The target is a bacterial WGR domain-containing protein, possibly a single domain of it.

Target sequence: MIPVFSAHLEACDPAQNRWRSYRVEAGRDLFGTWVVAITFGRIGATRGRTVTYIAGDELGAQRLARACLQRRASAPRRIGVPYVTRELIDPEGWL

Starting minibinder sequence: MSKSDELEEILKKFKKKNLEKIAEKILDEKPIKTSKENLVLRIILEFEELVEGKSKEKRRKFFEFIEENIDDKNVKEFLEFAKKQ

This is the structural model for those sequences.
């Protein structure tokens, strides 16, 4: 996949030993299929886990990426620690 | 084996239909139609956030929902794992 959208977020609370990484990437795979890939795990771990969704089209990928990030935006309420954006590549203005 | 790997192995034993119910409960919305493998990984993400969260009430309600509503022989193993977290 060559992503047209990429967001990397981290939620860190060292006092509670919380070191979470979350990345949303969207684009077309080698076959031209729109996909959204979500990679998550502990910062510093050797391997994250990746969920890949088939999105149908660009608008579907945009909506899914937004929904995933909206879910992380509720983190202060849900887990007491915000996800902070470390990198955002959004040339098409999906956000 | 990490705790995340152990959780994955337990969840893989569930019927897909039951994973859809678990996902819907933990997300508070209908999950996107997807593979069983994706459902397992999505549940892992949300479960890890749930157990790290401050609301013991949300955890208790989730475990209660699983015990009362999920007809799967693997529920006991899952709950034993989950309550240790």
């Amino acid at each position: 996949m060559i992503p047209v959208f990429s967001a990397h977020l981290e939620a860190c609370d060292p006092a509670q030993n919380r070191w979470r990484s979350y990345r949303v990437e969207a684009g077309r795979d080698l076959f031209g299929t729109w996909v959204v890939a979500i990679t998550f795990g502990r910062i510093g771990a050797t391997r994250g886990r990746t969920v890949t969704y088939i999105a149908g089209d660009e608008l579907g990928a945009q909506r899914l990426a937004r929904a995933c990030l909206q879910r992380r935006a509720s983190a202060p309420r849900r887990i007491g620690v915000p996800y902070v954006t470390r990198e955002l590549i959004d040339p098409e203005g999906w956000l | 084996m990490s705790k995340s790997d152990e959780l994955e192995e337990i969840l893989k034993k569930f019927k897909k239909k039951n994973l859809e119910k678990i996902a819907e409960k933990i997300l508070d919305e209908k999950p996107i139609k997807t593979s069983k493998e994706n459902l397992v990984l999505r549940i892992i993400l949300e479960f890890e956030e749930l157990v790290e969260g401050k609301s013991k009430e949300k955890r208790r309600k989730f475990f209660e929902f699983i015990e009362e509503n999920i007809d799967d022989k693997n529920v006991k193993e899952f709950l034993e794992f989950a309550k240790k977290q």

All structures and changes in binding described here come from computation, not from measurement.

The first design makes the substitution I32P in a binder loop, where the isoleucine rests against the target's Y53 and L64. According to the prediction, the I32P variant binds the target better than the starting design. The proline keeps the contact with Y53 and gives up L64, while the binder's L27 and E46 settle against the target's R71. Proline restricts the backbone, so it may hold the loop in a shape that seats the neighbouring helices well. I32P is carried forward in the running best.

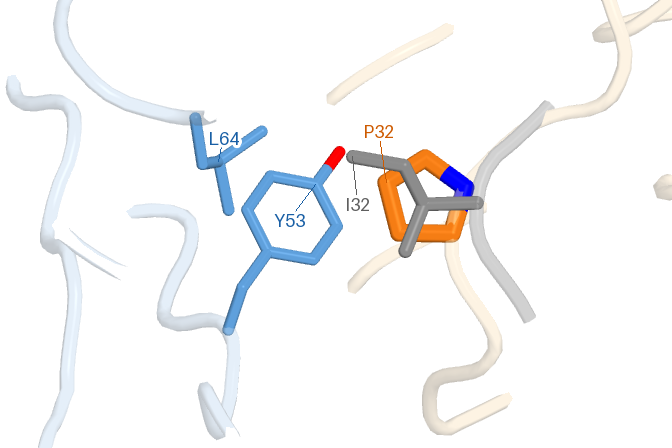
I32P beside the target's Y53 and L64, with the old side chain in gray, the new one in orange and target residues in blue. In every panel, a dashed line is a polar contact in that particular model; only those that persist from model to model count as bonds in the text.

L45N changes a leucine in the binder's third helix that lies against the target's Y22 and F40. The model's output for L45N is greatly impaired binding. The asparagine still touches F40 and forms a hydrogen bond to the target's R20, but it loses Y22, and the binder's T34 parts from the target's Y53. A small polar amide is probably a poor replacement for leucine on this aromatic surface.

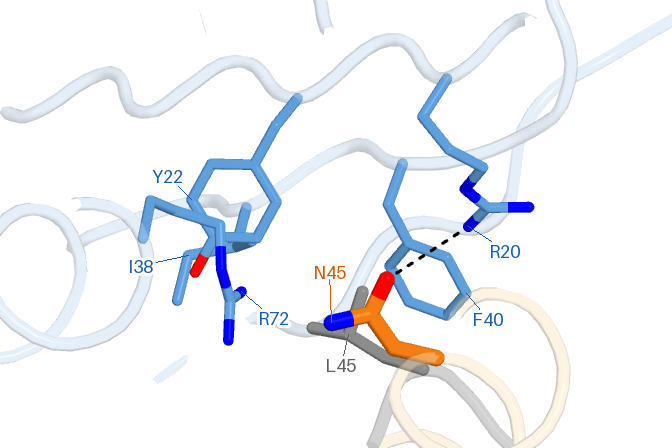
L45N with the target's R20, Y22, I38, F40 and R72.

Next along the helix, E46Y replaces a glutamate that leans on the target's R71 and forms salt bridges with R71 and R72. Following E46Y, the target is expected to be bound far more weakly than by the running best. The variant cannot be placed reliably on the target, so the tyrosine's contacts are unknown. Either the lost charge or the added bulk could be responsible.

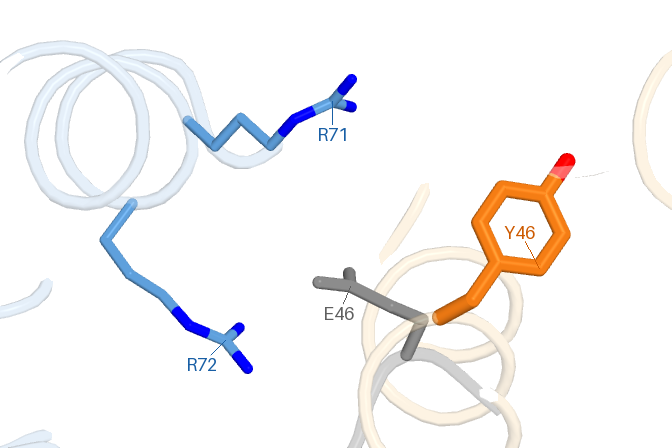
E46Y with the target's R71 and R72.

E46Q exchanges the same glutamate, the partner of the target's R71 and R72, for its amide counterpart. Introducing E46Q is predicted to lower binding sharply. Again, no dependable arrangement of the complex emerges. Glutamine is nearly the size of glutamate, so bulk alone cannot explain both results. The simpler inference is that these arginines need a negative charge opposite them.

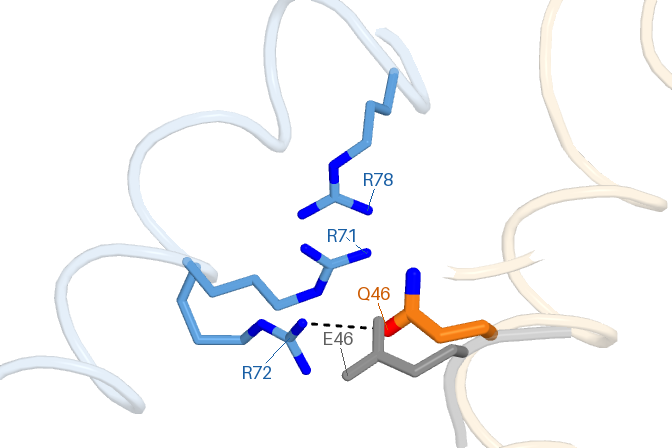
E46Q with the target's R71, R72 and R78.

E48M, also in the third helix, puts methionine in place of a glutamate that pairs with the target's R20. Owing to E48M, the modelled complex weakens greatly. Its geometry is too uncertain to assign new contacts. Methionine cannot form a salt bridge, and the binder probably misses the negative charge near this arginine-rich surface.

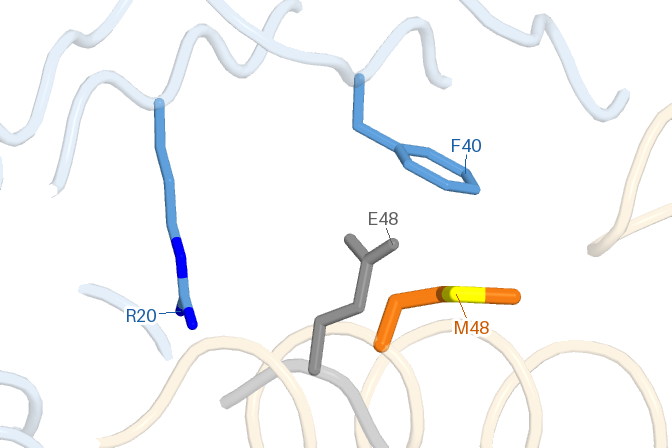
E48M with the target's R20 and F40.

One turn further on, E52T alters a glutamate that forms a salt bridge with the target's R20, lies against its R18 and accepts a backbone hydrogen bond from that residue. According to the prediction, the E52T variant binds far worse than the running best. There is no trustworthy structure from which to read contacts. Threonine removes the charge, and its branching close to the backbone may also disturb the end of the helix.

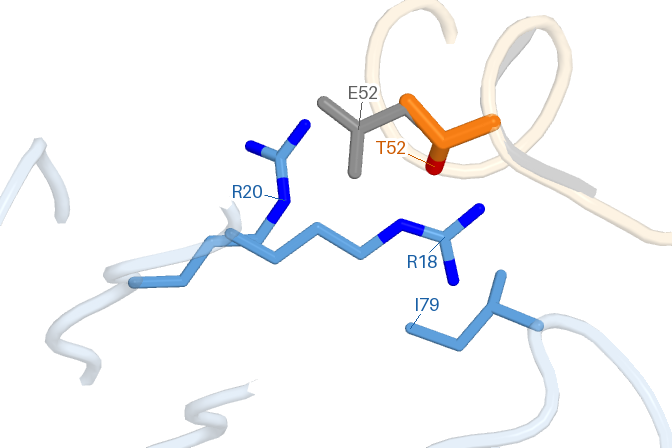
E52T, laid onto the earlier design's pose, with the target's R18, R20 and I79.

N38L lies near the start of the third helix, where the asparagine touches the target's V51 and hydrogen-bonds to the backbone of its T52. For N38L, the model reports severely impaired binding. Leucine keeps the V51 contact but loses the hydrogen bond, and the binder's P32 and T34 both come away from the target's Y53. The asparagine seems to fasten this region to a target strand, which a nonpolar side chain of similar size cannot do.

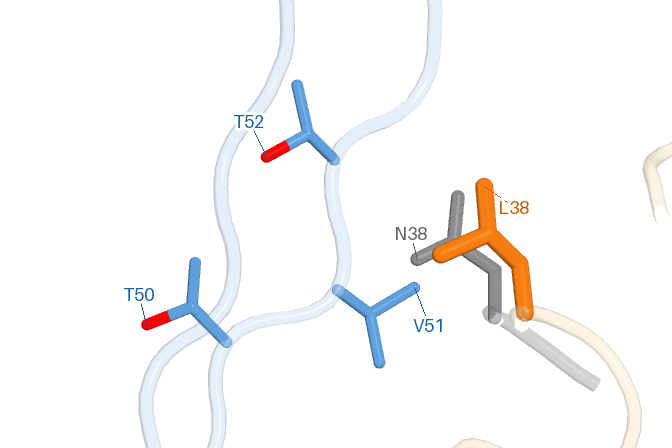
N38L with the target's T50, V51 and T52.

In the binder's second helix, L27P replaces a leucine that sits against the target's R71. Following L27P, the target is predicted to be bound less well than by the running best. Proline still touches R71, but hydrogen bonds disappear between the binder's I26 backbone and R71, and between the binder's R42 and the target's Y53. Proline lacks the backbone NH that a helix uses, so local distortion is a plausible cause.

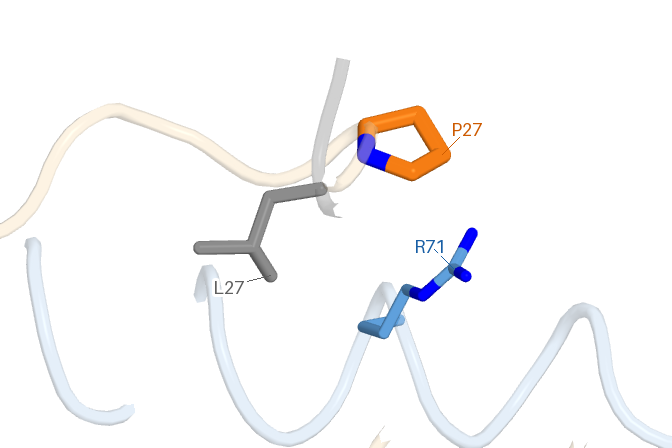
L27P with the target's R71.

E52G removes the binder side chain that lies along the target's R18 and pairs with its R20. Introducing E52G lowers the computed binding. Glycine preserves the backbone hydrogen bond to R18, but the packing and the salt bridge are gone. Together with E52T, this suggests that the glutamate side chain itself matters. The penalty is smaller than with threonine, perhaps because a helix end accommodates glycine more easily.

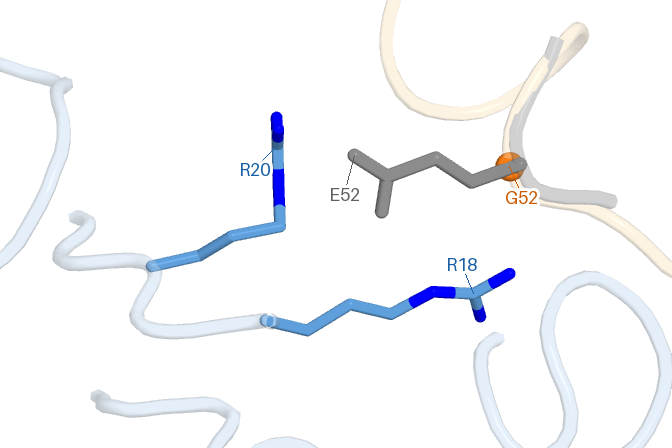
E52G with the target's R18 and R20.

R42W changes a third-helix arginine that hydrogen-bonds to the target's Y53 and sits near the like charge of its R71. Owing to R42W, the complex is predicted to become much weaker. Tryptophan lies against Y53 without the hydrogen bond. Any relief from charge repulsion is apparently outweighed by the loss of that bond or by the difficulty of fitting a large, rigid ring.

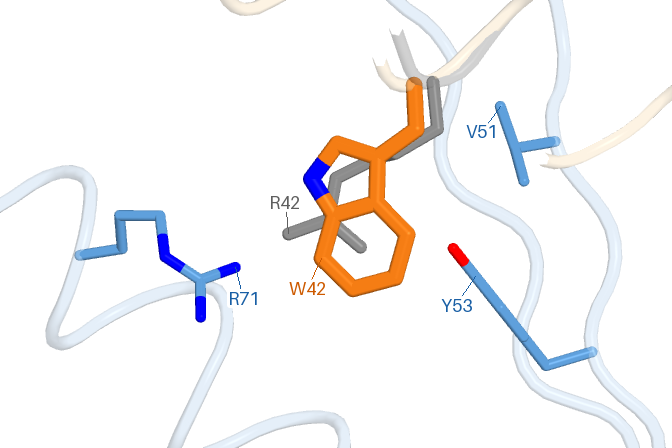
R42W with the target's V51, Y53 and R71.

In the binder's first helix, D5E lengthens an acidic side chain that forms a salt bridge with the target's R49. The prediction has the D5E variant binding far worse than the running best. The binder finds no convincing placement, so contacts cannot explain the result. Since the charge is unchanged, the reach of the side chain may be what matters.

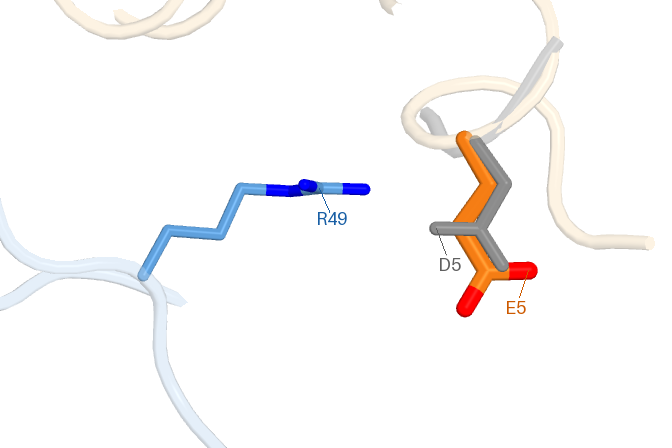
D5E, laid onto the earlier design's pose, with the target's R49.

L41N replaces a third-helix leucine that rests against the target's R49. The model's output for L41N is greatly improved binding. Asparagine retains that contact and adds hydrogen bonds to R49 and to the backbone of the target's T50. Nearby, the binder's T34 hydrogen-bonds to the backbone of the target's T52, the binder's N38 touches T52, and its E8 closes against R49. The likely reason is that this target strand exposes polar backbone groups, which an amide can satisfy and leucine cannot. L41N joins I32P in the running best.

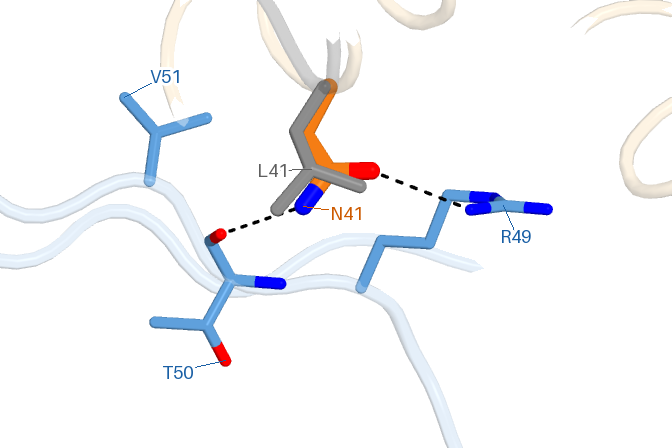
L41N with the target's R49, T50 and V51.

I44Q alters a third-helix isoleucine that contacts the target's F40 and R49. Following I44Q, the target is expected to be bound far less well than by the new running best. Glutamine touches the same residues, but the binder's T34 loses its hydrogen bond to the target's T52, and the binder's R42 leaves the target's V51. The local contacts do not explain so large a drop, though F40 may prefer a nonpolar neighbour.

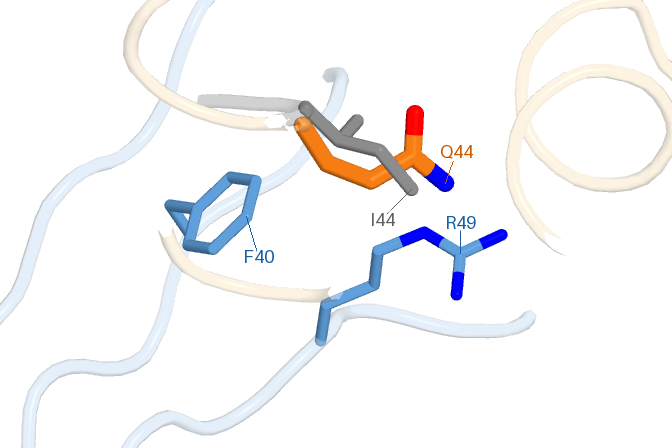
I44Q with the target's F40 and R49.

L45W enlarges the binder's leucine that sits against the target's Y22 and F40. Introducing L45W is predicted to reduce binding greatly. Tryptophan keeps those partners and also reaches the target's R20, G41 and Y83. However, the binder's T34 and N41 lose their hydrogen bonds to the target's backbone. The ring may lever the binder away from that strand, so a wider local contact need not mean a better fit. With L45N, this points to a need for a medium-sized hydrophobic residue.

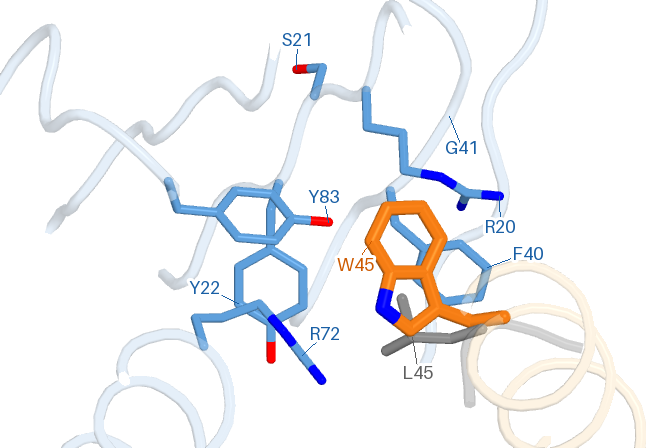
L45W with the target's R20, S21, Y22, F40, G41, R72 and Y83.

N41F puts an aromatic ring in place of the binder's asparagine that hydrogen-bonds to the target's R49 and T50 backbone. Owing to N41F, the computed complex weakens a great deal. Phenylalanine lies against the target's F40 and R49 but makes neither hydrogen bond, and the neighbouring contacts gained with L41N vanish. Both leucine and phenylalanine fare far worse here than asparagine, which supports the idea that this position rewards hydrogen bonding over hydrophobic area.

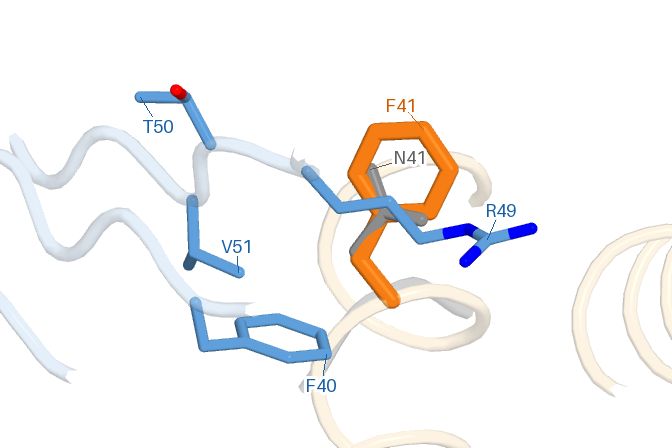
N41F with the target's F40, R49, T50 and V51.

L27M returns to the second-helix leucine that touches the target's R71. According to the prediction, the L27M variant binds about as well as the running best. Methionine trades the packing for a backbone hydrogen bond to R71, and the binder's D28 gains a salt bridge with that arginine. Other contacts lapse, including the hydrogen bond from the binder's T34 to the target's T52. Gains and losses appear to cancel, and methionine presumably suits the helix better than proline does. The running best keeps its leucine.

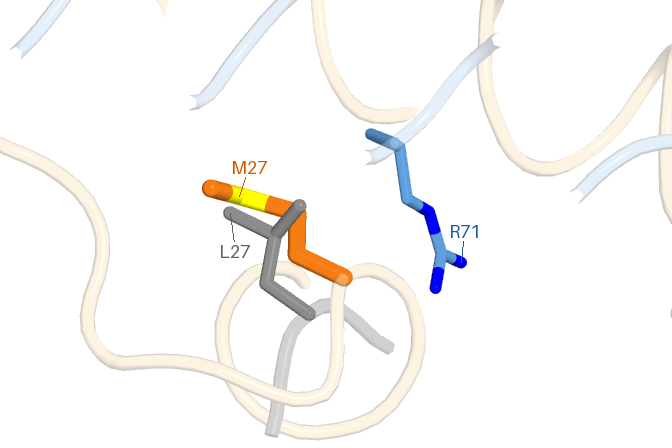
L27M with the target's R71.

Next door, I26W replaces a binder isoleucine whose backbone hydrogen-bonds to the target's R71. For I26W, the model gives strongly impaired binding. Tryptophan rests against R71, but the hydrogen bond is lost, as is the contact between the binder's L27 and R71. The binder's T34 also loses its bond to the target's T52. The bulky ring probably shifts how the second helix meets the arginine.

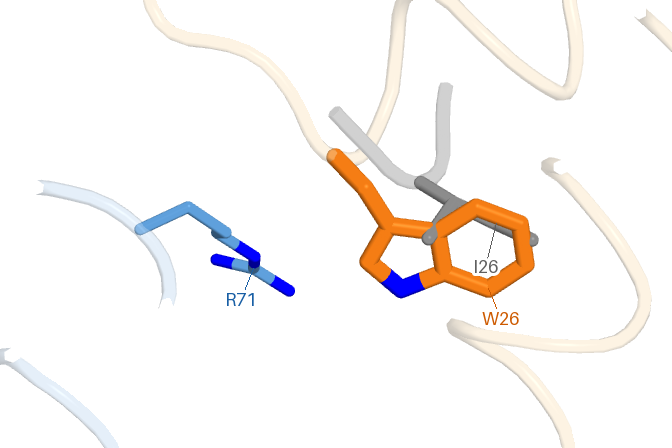
I26W with the target's R71.

E8T shortens a first-helix glutamate that lies along the target's R49 and forms a salt bridge with it. Following E8T, the target is predicted to be bound more weakly than by the running best. Threonine hydrogen-bonds to R49, while the binder's T34 loses its bond to the target's T52 and the binder's R42 parts from the target's V51. A short, neutral hydroxyl side chain seems only a partial substitute for the carboxylate.

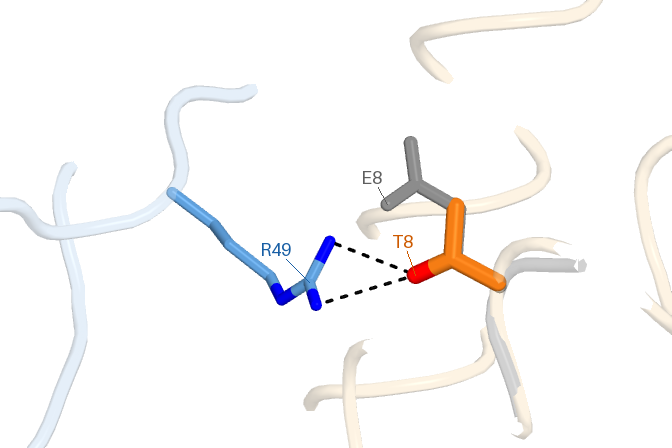
E8T with the target's R49.

The best design overall carries I32P and L41N. It is predicted to bind far better than the starting design, and its interface is modelled with confidence.

Final sequence: MSKSDELEEILKKFKKKNLEKIAEKILDEKPPKTSKENLVNRIILEFEELVEGKSKEKRRKFFEFIEENIDDKNVKEFLEFAKKQ

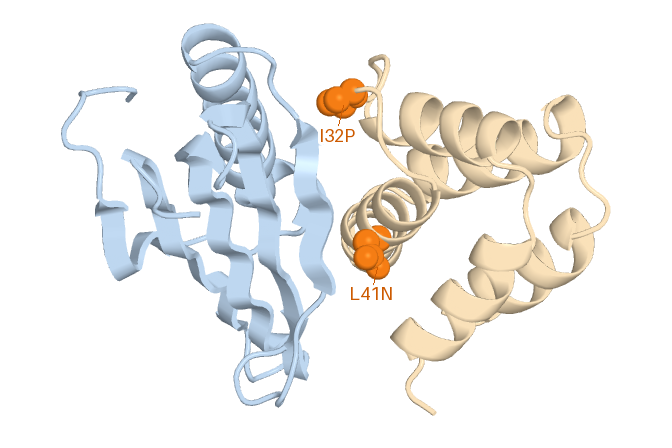
The whole final complex, with the target in pale blue, the binder in pale orange and the side chains changed by I32P and L41N as orange spheres.

Against this target, the predictions favor a binder that meets arginines with acidic side chains. The binder's D5 and E8 face the target's R49, its E46 faces R71 and R72, and its E52 faces R18 and R20. The binder's E48 also appears worth keeping, although its salt bridge is absent from the final model. Its E49 pairs with the target's R72 and R78 but is untested.

Along the target strand from R49 to Y53, the predictions favor hydrogen bonding: asparagines at binder positions 38 and 41 for the backbone, and arginine at 42 for Y53, with proline at 32 in the nearby loop. The target's aromatic patch of Y22 and F40 instead calls for medium-sized hydrophobic residues, such as the binder's I44 and L45.

The changes to avoid, on these predictions, are neutralizing the tested acids, lengthening the binder's D5, placing nonpolar residues at binder positions 38 or 41 or polar ones at 44 or 45, putting proline at 27, and crowding 26, 42 or 45 with tryptophan.